Scientist: The target is endoribonuclease YbeY from Mycobacterium bovis.

Target sequence: MSIEVANESGIDVSEAELVSVARFVIAKMDVNPCAELSMLLLDTAAMADLHMRWMDLPGPTDVMSFPMDELEPGGRPDAPEPGPSMLGDIVLCPEFAAEQAAAAGHSLGHELALLTIHGVLHLLGYDHAEPDEEKEMFALQDRLLEEWVADQVEAYQHDRQDEKDRRLLDKSRYFDL

Starting minibinder: VELGPAYRRLLRRLRRRAARVLEAAEAAGRDDPESRRYPVYVSDPDGSPYSSVYADALERLDV

Modelled complex:
């Protein structure tokens, strides 16, 4: 699985966290493990430029998703020959997302993770044009975020335990029996 | 607007995708507008934070 991130937004974000949440969603949705994804972070001016080019609408937005192929809900089925398969591109605007995060009482990192999950689900063919589809997609989105956060907490606690074990070894020294 | 190198690569990828859609429609003998569109999903600032829109973006992707 290859997930590329380029940050041209001028705002420092954890690219590793964005890759991590995108991988999590791809795996949870049973997508081809060789699937590829491109993520691009733009400043407000560049996002507004893209929004105008593609949508003929002024101003920036928080996320745009550009699928490589049209997909049905549930993602592309795994073939017996899982070749590389490009899901598409996700474009985020961290500055715009920061305003939304503040309004919602969330951190920027939380908001970007949510937008990444949403973007991946769209690349997999999920939509919310109808009210029941909207409820299903947002519920799935919320559940995926909660599960990903729980996995991040468990991974952090594991790393702290390994650090403690390394510190104990250092204190023992070679001759401490 | 200053176009960074990754943004330029994105625009080139999007243009290629749009061109492939048009080539496939021509090869299949299709002339309907829907055959010449490809999806884009964008947050809708007016009512829904997430929506899907098909964009006829080839002419707008010229750098």
């Amino acid at each position: 699985m290859s997930i590329e991130v380029a940050n041209e937004s001028g705002i420092d974000v954890s690219e590793a966290e964005l890759v991590s949440v995108a991988r999590f969603v791809i795996a949870k949705m049973d997508v081809n493990p060789c699937a590829e994804l491109s993520m691009l972070l733009l400043d407000t001016a560049a996002m507004a430029d893209l929004h105008m080019r593609w949508m003929d609408l002024p101003g920036p937005t928080d996320v745009m998703s550009f699928p490589m192929d049209e997909l049905e809900p549930g993602g592309r089925p795994d073939a017996p020959e899982p070749g590389p398969s490009m899901l598409g591109d996700i474009v985020l605007c961290p500055e715009f997302a920061a305003e939304q995060a503040a309004a919602a009482g969330h951190s920027l990192g939380h908001e970007l993770a949510l937008l990444t999950i949403h973007g991946v689900l769209h690349l997999l063919g999920y939509d919310h044009a109808e009210p029941d589809e909207e409820k299903e997609m947002f519920a799935l989105q919320d559940r995926l975020l909660e599960e990903w956060v729980a996995d991040q907490v468990e991974a952090y606690q594991h790393d702290r335990q390994d650090e403690k074990d390394r510190r104990l070894l250092d204190k023992s020294r070679y001759f401490d029996l | 607007v200053e176009l960074g190198p990754a943004y330029r690569r994105l625009l080139r990828r999007l243009r290629r995708r749009a061109a492939r859609v048009l080539e496939a429609a021509e090869a299949a003998g299709r002339d309907d507008p829907e055959s010449r569109r490809y999806p884009v999903y964008v947050s809708d600032p007016d009512g829904s934070p997430y929506s899907s829109v098909y964009a006829d973006a080839l002419e707008r992707l010229d750098v």

Colleague: All structures and effects on binding here are computed, so they are plausible estimates rather than measurements.

Scientist: What do the binder substitutions Y7W and V40R do in the first trial?

Colleague: They are predicted to weaken binding greatly. Originally, Tyr7 in the binder's helix rests against target Leu40, Leu42, Ala46 and Leu50 and hydrogen-bonds to Asp49. Val40, on the binder's first strand, meets target Trp54, Met55 and Phe66. The variant cannot be placed reliably, so crowding by tryptophan or burial of arginine's charge are only possible explanations.

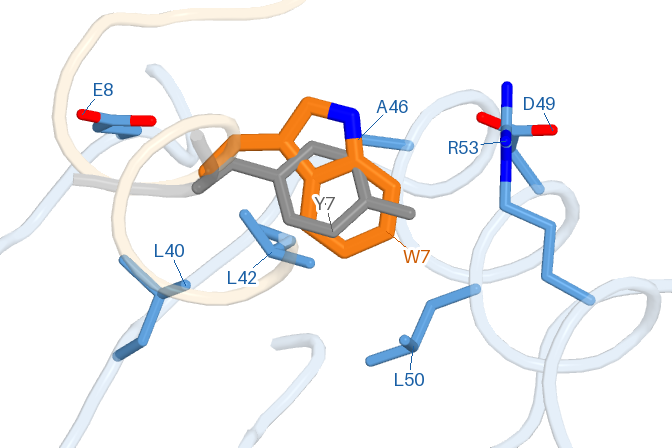
Y7W near target Leu40, Leu42, Asp49 and Leu50, with the old side chain gray, the new one orange and target residues blue. Only one of the repeated predictions is pictured each time, with dashes for its possible hydrogen bonds; the text goes by what most predictions agree on, which may be fewer bonds.

Scientist: What about P49D with V53G?

Colleague: Computed binding is essentially unchanged. In the binder's loop, Asp49 hydrogen-bonds to target His118 and touches His128, where proline had no steady partner. Position 53, on the second strand, stays out of contact. The starting design remains the running best.

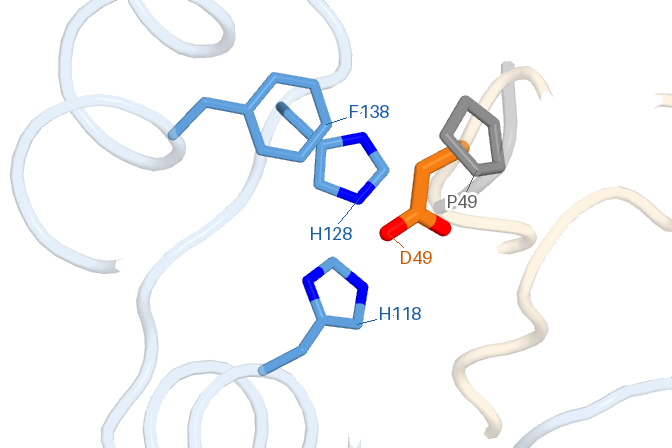
P49D beside target His118, His128 and Phe138.

Scientist: And Y50Q with Y54K?

Colleague: That pair ranks about the same. Binder Gln50 gives up tyrosine's packing against target His128, while the previously unengaged position 54 gains a salt bridge to target Glu70. Loss and gain may cancel, and neither substitution is kept.

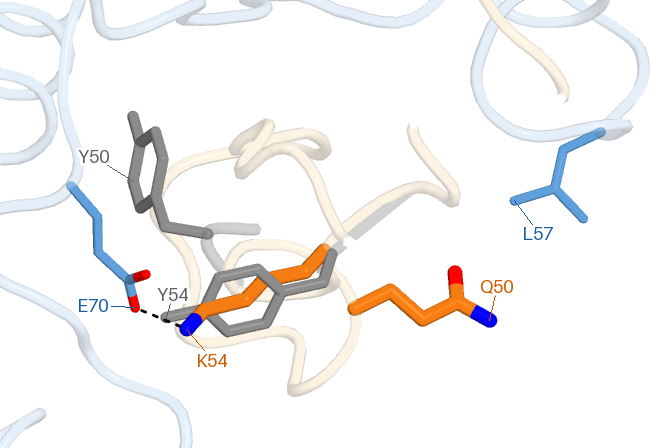
Y50Q and Y54K near target Leu57 and Glu70, with the old binder overlaid on the new pose.

Scientist: How does the trial with Y7W, R13Y, P39W and Y50T fare?

Colleague: It ranks far worse, and its bound arrangement is uncertain. Besides binder Tyr7's contacts, it puts at risk Arg13's salt bridge to target Asp89, Pro39's fit against target Pro67 and Glu70, and Tyr50's against target His128. Both unplaceable variants contain Y7W, which makes it a suspect without isolating it.

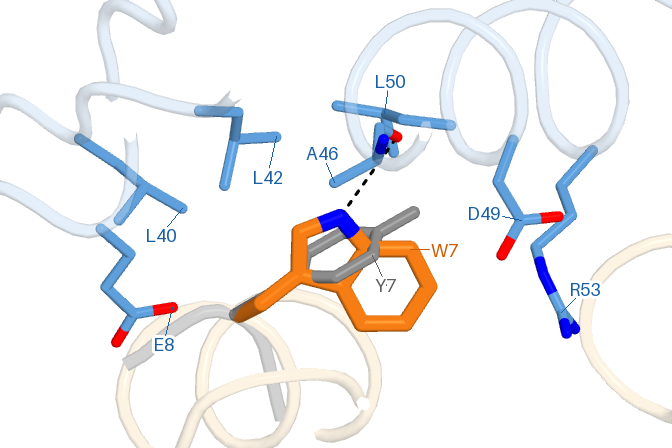
Y7W among target Glu8, Leu40, Ala46 and Leu50.

Scientist: What happens with V42W and S48Q?

Colleague: Computed binding hardly moves, so neither is retained. Binder Val42 touches target Met55, Thr61 and Met64, whereas tryptophan keeps only Met55. Loop position 48 makes no lasting contact either way. The extra bulk seems tolerated but unproductive.

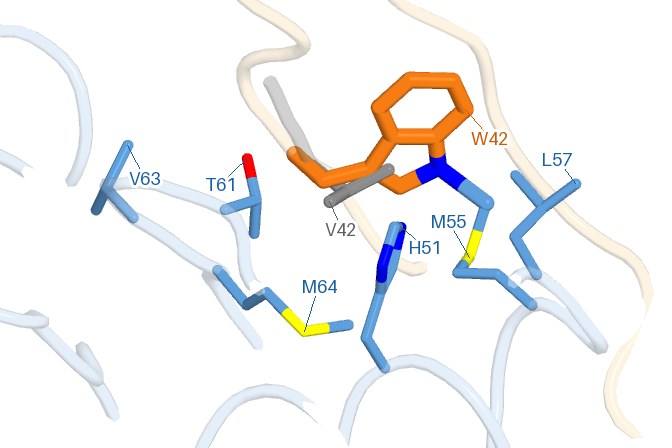
V42W near target Met55, Thr61 and Met64.

Scientist: And L3I with A55V?

Colleague: These are predicted to strengthen binding, and both enter the running best. On the binder's second strand, Val55 reaches target Trp54 and Met55, which alanine did not. Position 3 only grazes target Asp49 and Arg53, before and after. Covering the hydrophobic patch is the likelier explanation, though the substitutions are not separated.

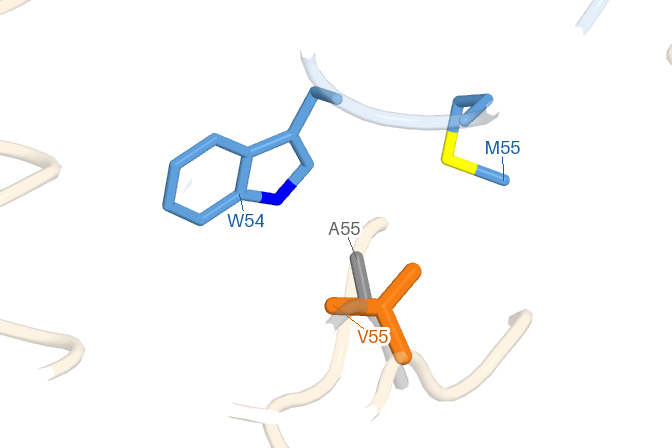
A55V beside target Trp54 and Met55.

Scientist: On that design, what do D31T, Y38L, S48P and S52L do?

Colleague: Computed binding goes up, and all four are carried forward. Binder Leu38 keeps tyrosine's contact with target Trp54 but loses Phe66 and Pro67, and binder Leu52 loses serine's hydrogen bond to target Asp127. In the binder's loops, Thr31 stays clear and Pro48 just brushes the target. Binder Tyr41 gains a hydrogen bond to target His122's backbone, but overall the contacts don't explain the improvement.

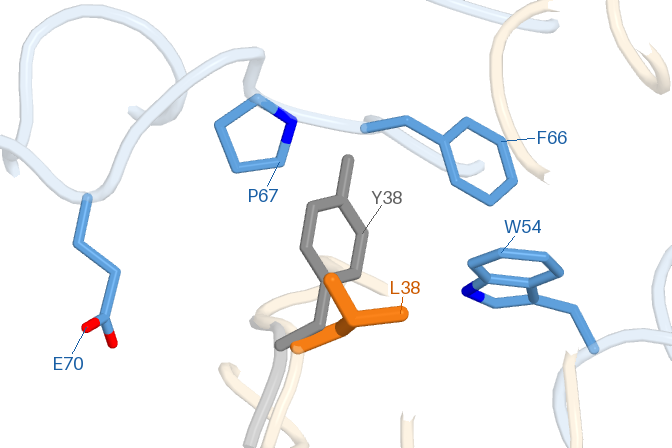
Y38L near target Trp54, Phe66 and Pro67.

Scientist: What about Y50G and S51G in the loop?

Colleague: The calculation favors them, and they join the running best. Binder Tyr50's packing against target His118 and His122 disappears, but the backbones of binder Gly51 and Leu52 now hydrogen-bond to target Asp127, and binder Pro49 settles against target Ala129. Glycine allows unusual backbone angles, which may let the loop lie closer.

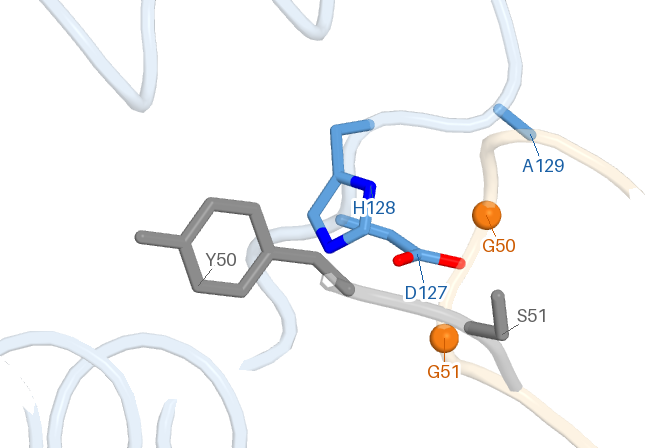
Y50G and S51G near target Asp127, His128 and Ala129, with the old binder overlaid on the new pose.

Scientist: How do Y41H and V63L compare?

Colleague: They rank worse and are dropped. Binder His41 retains the backbone pairing with target Ser65 and contact with His122, but loses tyrosine's packing against Ser65, Pro67 and Asp127. At the binder's tip, Leu63 touches target Arg53 and Trp54 as valine did. The smaller, more polar ring is the more plausible cause.

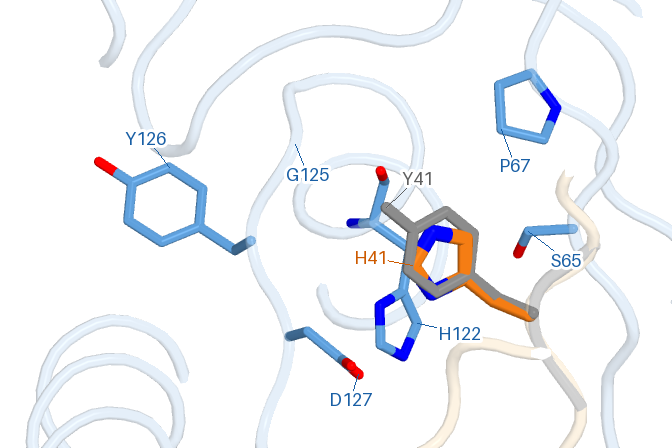
Y41H among target Ser65, Pro67, His122 and Asp127.

Scientist: What comes of L11I, Y41V, Y54G and R60W together?

Colleague: Computed binding goes down sharply. Binder Ile11 loosens its contact with target Arg53, and binder Val41 keeps its backbone pairing but packs only against target His122. Binder Gly54 loses target Glu70, which tyrosine contacts in the running best. Binder Trp60 still meets target Trp54 but forfeits arginine's salt bridge to Asp56. No single loss can take the blame.

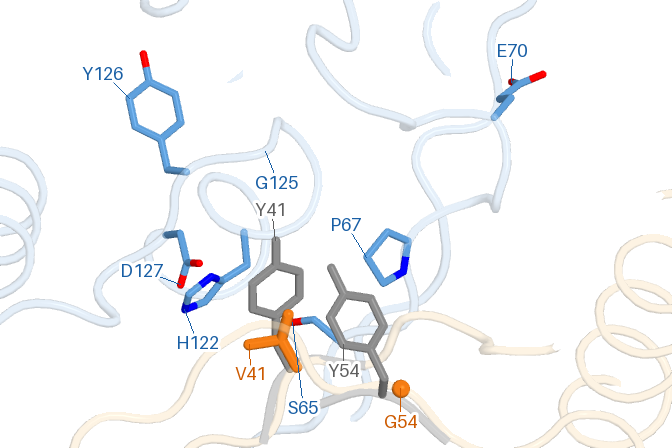
Y41V and Y54G near target Ser65, Pro67, Glu70 and His122.

Scientist: And I3V, R20A, V40I and L52Y?

Colleague: They are strongly disfavored by the calculation, with no clear cause in the contacts. Binder positions 3 and 20 were marginal already, and Ile40 keeps valine's partners. Binder Tyr52 trades a backbone hydrogen bond to target Asp127 for packing there and a bond to His122's backbone. Binder Tyr41 loses its own bond to that backbone, so the tyrosines may compete.

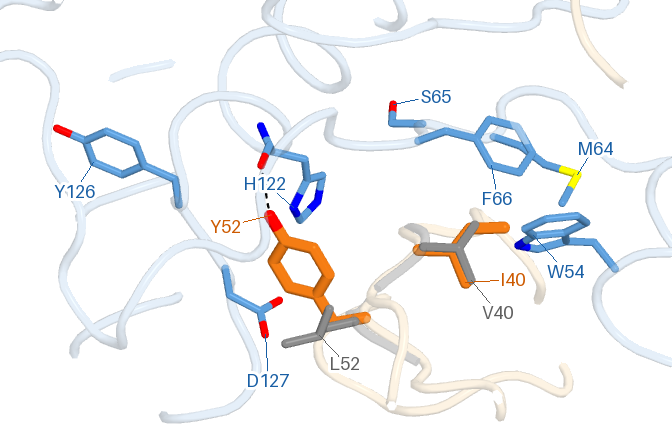
V40I and L52Y near target Trp54, Phe66, His122 and Asp127.

Scientist: What is the effect of R13H with G51L?

Colleague: The pair is predicted to impair binding severely. From the binder's helix, Arg13 hydrogen-bonds to target Ser38 and forms a salt bridge with Asp89. Histidine, shorter and mostly neutral, manages only a hydrogen bond to Asp89. Binder Leu51 also loses glycine's backbone bond to target Asp127, so both sites may contribute.

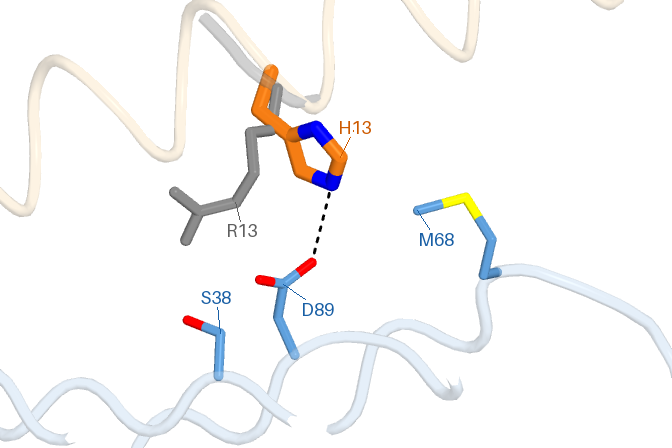
R13H beside target Ser38, Met68 and Asp89.

Scientist: How about L10F and R60P?

Colleague: That trial ranks much worse. In the binder's helix, Phe10 keeps leucine's contacts with target Leu40, Leu50 and Asp89 and adds Phe66 and Val91. Binder Pro60, however, loses arginine's hold on target Trp54 and Asp56. That loss may outweigh the added packing, or the ring may crowd its site.

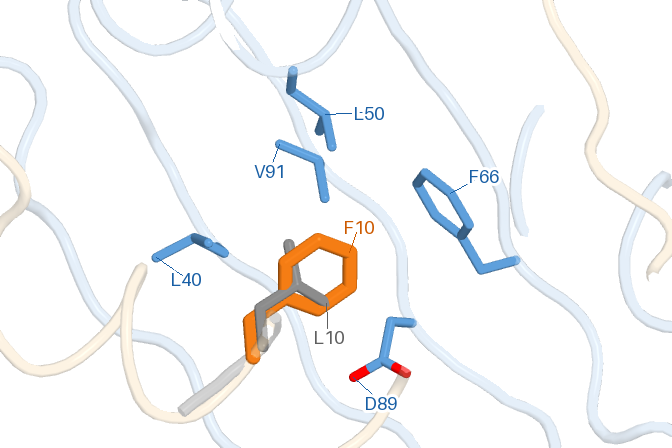
L10F among target Leu40, Leu50, Phe66, Asp89 and Val91.

Scientist: What do I3L, L38M, G50Y and V63A give?

Colleague: They are predicted to weaken binding. Binder positions 3, 38 and 63 keep their partners. The restored Tyr50 packs extensively, including against target Ser65, His118 and His122, but binder Pro49 leaves target Ala129 and binder Gly51 loses target Asp127. The loop's fit may matter more than the ring's contacts.

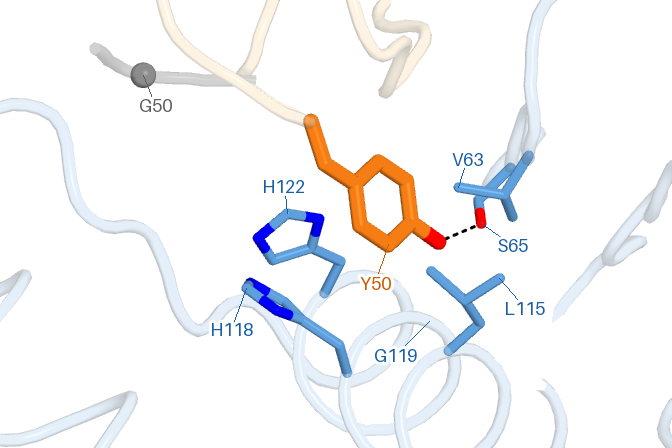
G50Y near target Val63, Ser65, His118 and His122, with the old binder overlaid on the new pose.

Scientist: And P49E with V55A?

Colleague: Computed binding goes down. Binder Glu49 loses proline's backbone hydrogen bond to target His128 and its packing against Ala129, and binder Gly51 releases target Asp127. Binder Ala55 still reaches target Trp54 but not Met55. Both a looser loop and thinner hydrophobic cover could matter.

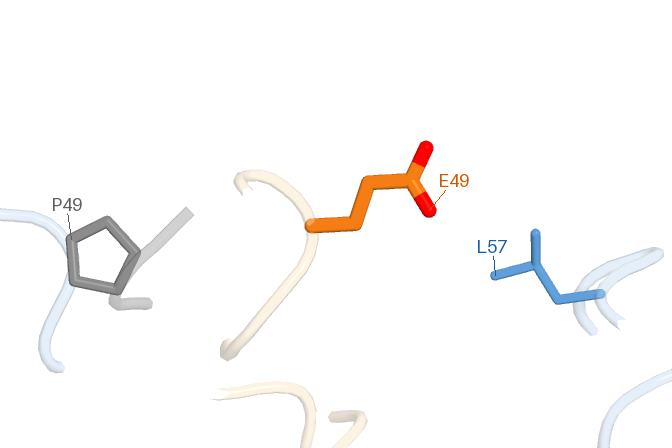
P49E near target Leu57, with the old binder overlaid on the new pose.

Scientist: What if P49E and V55A come with I3L and V53G?

Colleague: The design ranks far worse than the running best. Binder Glu49 is again detached, and position 3 remains peripheral. Binder Val53 touches target Met55 in the running best, but now neither Gly53 nor Ala55 holds the target. V53G appeared harmless alongside P49D earlier, so its cost may depend on whether this strand is engaged.

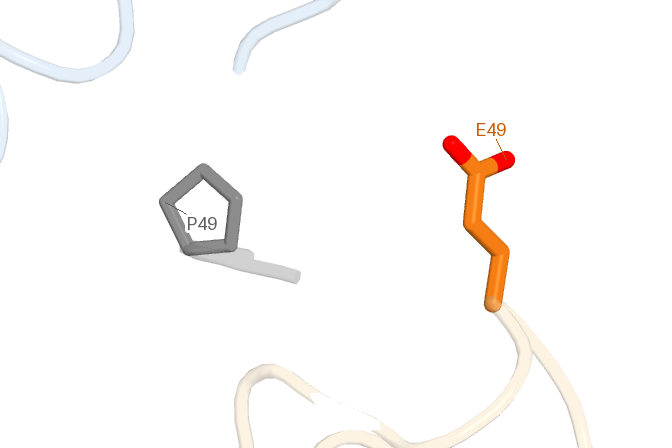
P49E with the old binder overlaid on the new pose and no target residue near enough to draw.

Scientist: What about I3L, P49D, G50Y and L52S?

Colleague: The calculation disfavors this set. Binder Asp49 shifts to target His51, Met55 and Leu57, while binder Tyr50 meets target His128 and Glu134. Position 3 changes little. Binder Ser52 adds a side-chain hydrogen bond to target Asp127, but binder Gly51 loses its backbone bond there. The rearranged loop apparently fits less well.

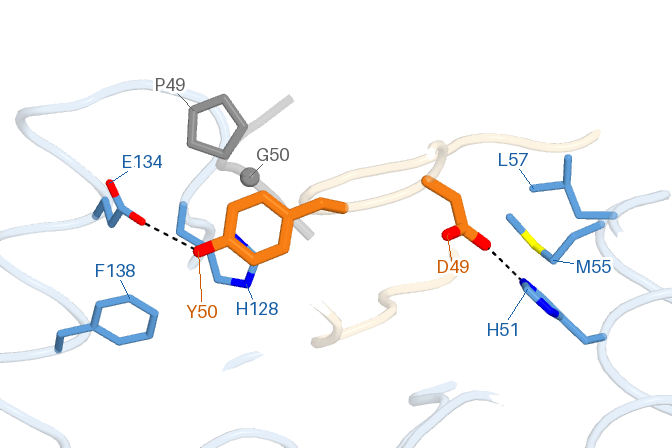
P49D and G50Y near target His51, Met55, His128 and Glu134, with the old binder overlaid on the new pose.

Scientist: How do G4N and G51K fare?

Colleague: They are predicted to impair binding. Binder Asn4 makes closer contact with target Glu8 than glycine did, but binder Lys51 loses target Asp127, despite their opposite charges. Binder Pro49 also detaches from target His128 and Ala129. As with leucine, a side chain at 51 may disturb the loop's shape.

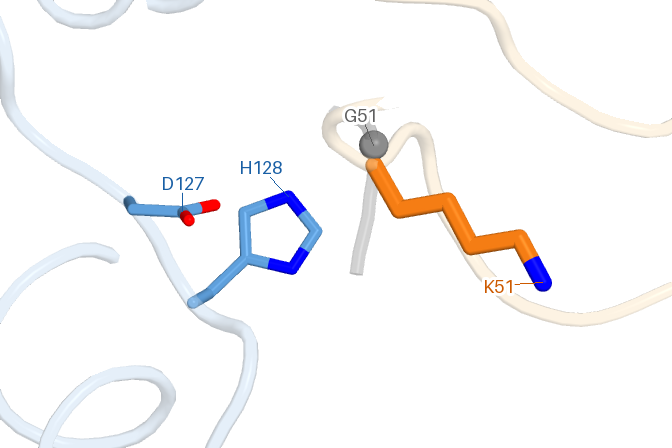
G51K beside target Asp127 and His128.

Scientist: And Y41F with V42I?

Colleague: Computed binding stays about level, so neither is adopted. Binder Phe41 loses the hydrogen bond to target His122 but preserves tyrosine's packing and adds target Leu71. Binder Ile42 meets target Met55 and Met64, like valine. Set beside histidine and valine at 41, this suggests that the large ring matters more than its hydroxyl.

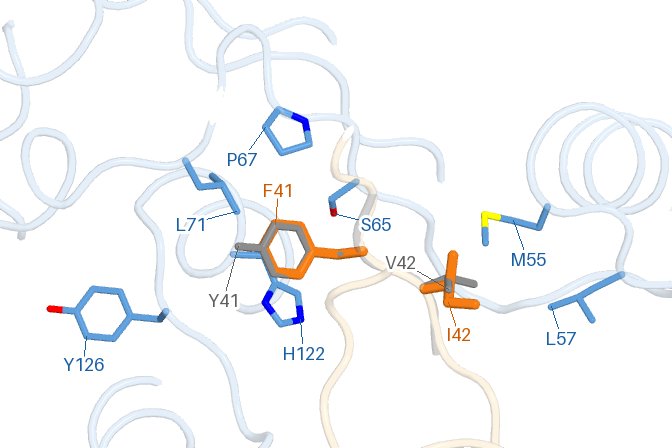
Y41F and V42I near target Met55, Ser65, Pro67, Leu71 and His122.

Scientist: Which design is best overall?

Colleague: The one carrying L3I, D31T, Y38L, S48P, Y50G, S51G, S52L and A55V. It ranks far better than the start, and its interface is predicted with confidence.

Final sequence: VEIGPAYRRLLRRLRRRAARVLEAAEAAGRTDPESRRLPVYVSDPDGPPGGLVYVDALERLDV

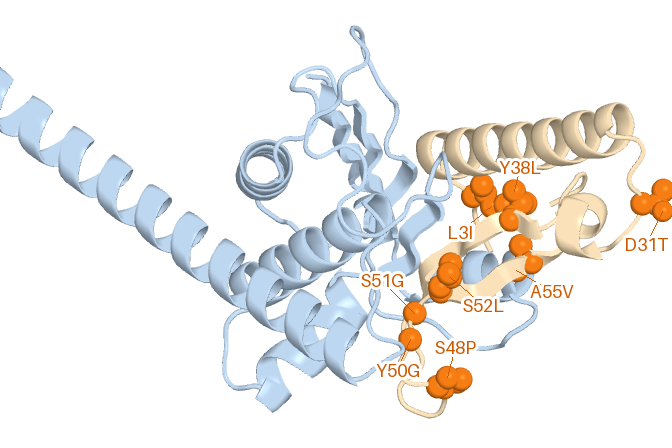
The whole final complex, with the target pale blue, the binder pale orange and side chains that differ from the start as orange spheres.

Scientist: So what does this target want from a binder?

Colleague: The substitutions came in groups, so individual preferences are inferences. Along the binder's helix, the predictions favor Tyr7 and Leu10 against the hydrophobic surface around target Leu40 and Leu50, and long, positive side chains, Arg13 and Arg17, reaching target Asp89.

They also favor covering target Trp54 and Met55 with compact hydrophobic residues, such as binder Val40, Val53 and Val55, with binder Arg60 pairing with target Asp56 nearby. Binder position 41 pairs its backbone with target Ser65 and does best as tyrosine or phenylalanine. In the binder's loop, Pro49, Gly50 and Gly51 seem to let the backbone follow target Asp127, His128 and Ala129.

The predictions argue against combinations that put tryptophan at binder position 7 or charge at 40, remove arginine from 13 or 60, shrink the ring at 41, strip the second strand's valines, or add bulk at 50 or 51. Extra side-chain contacts tend not to raise computed binding when the loop's backbone bonds are lost in exchange.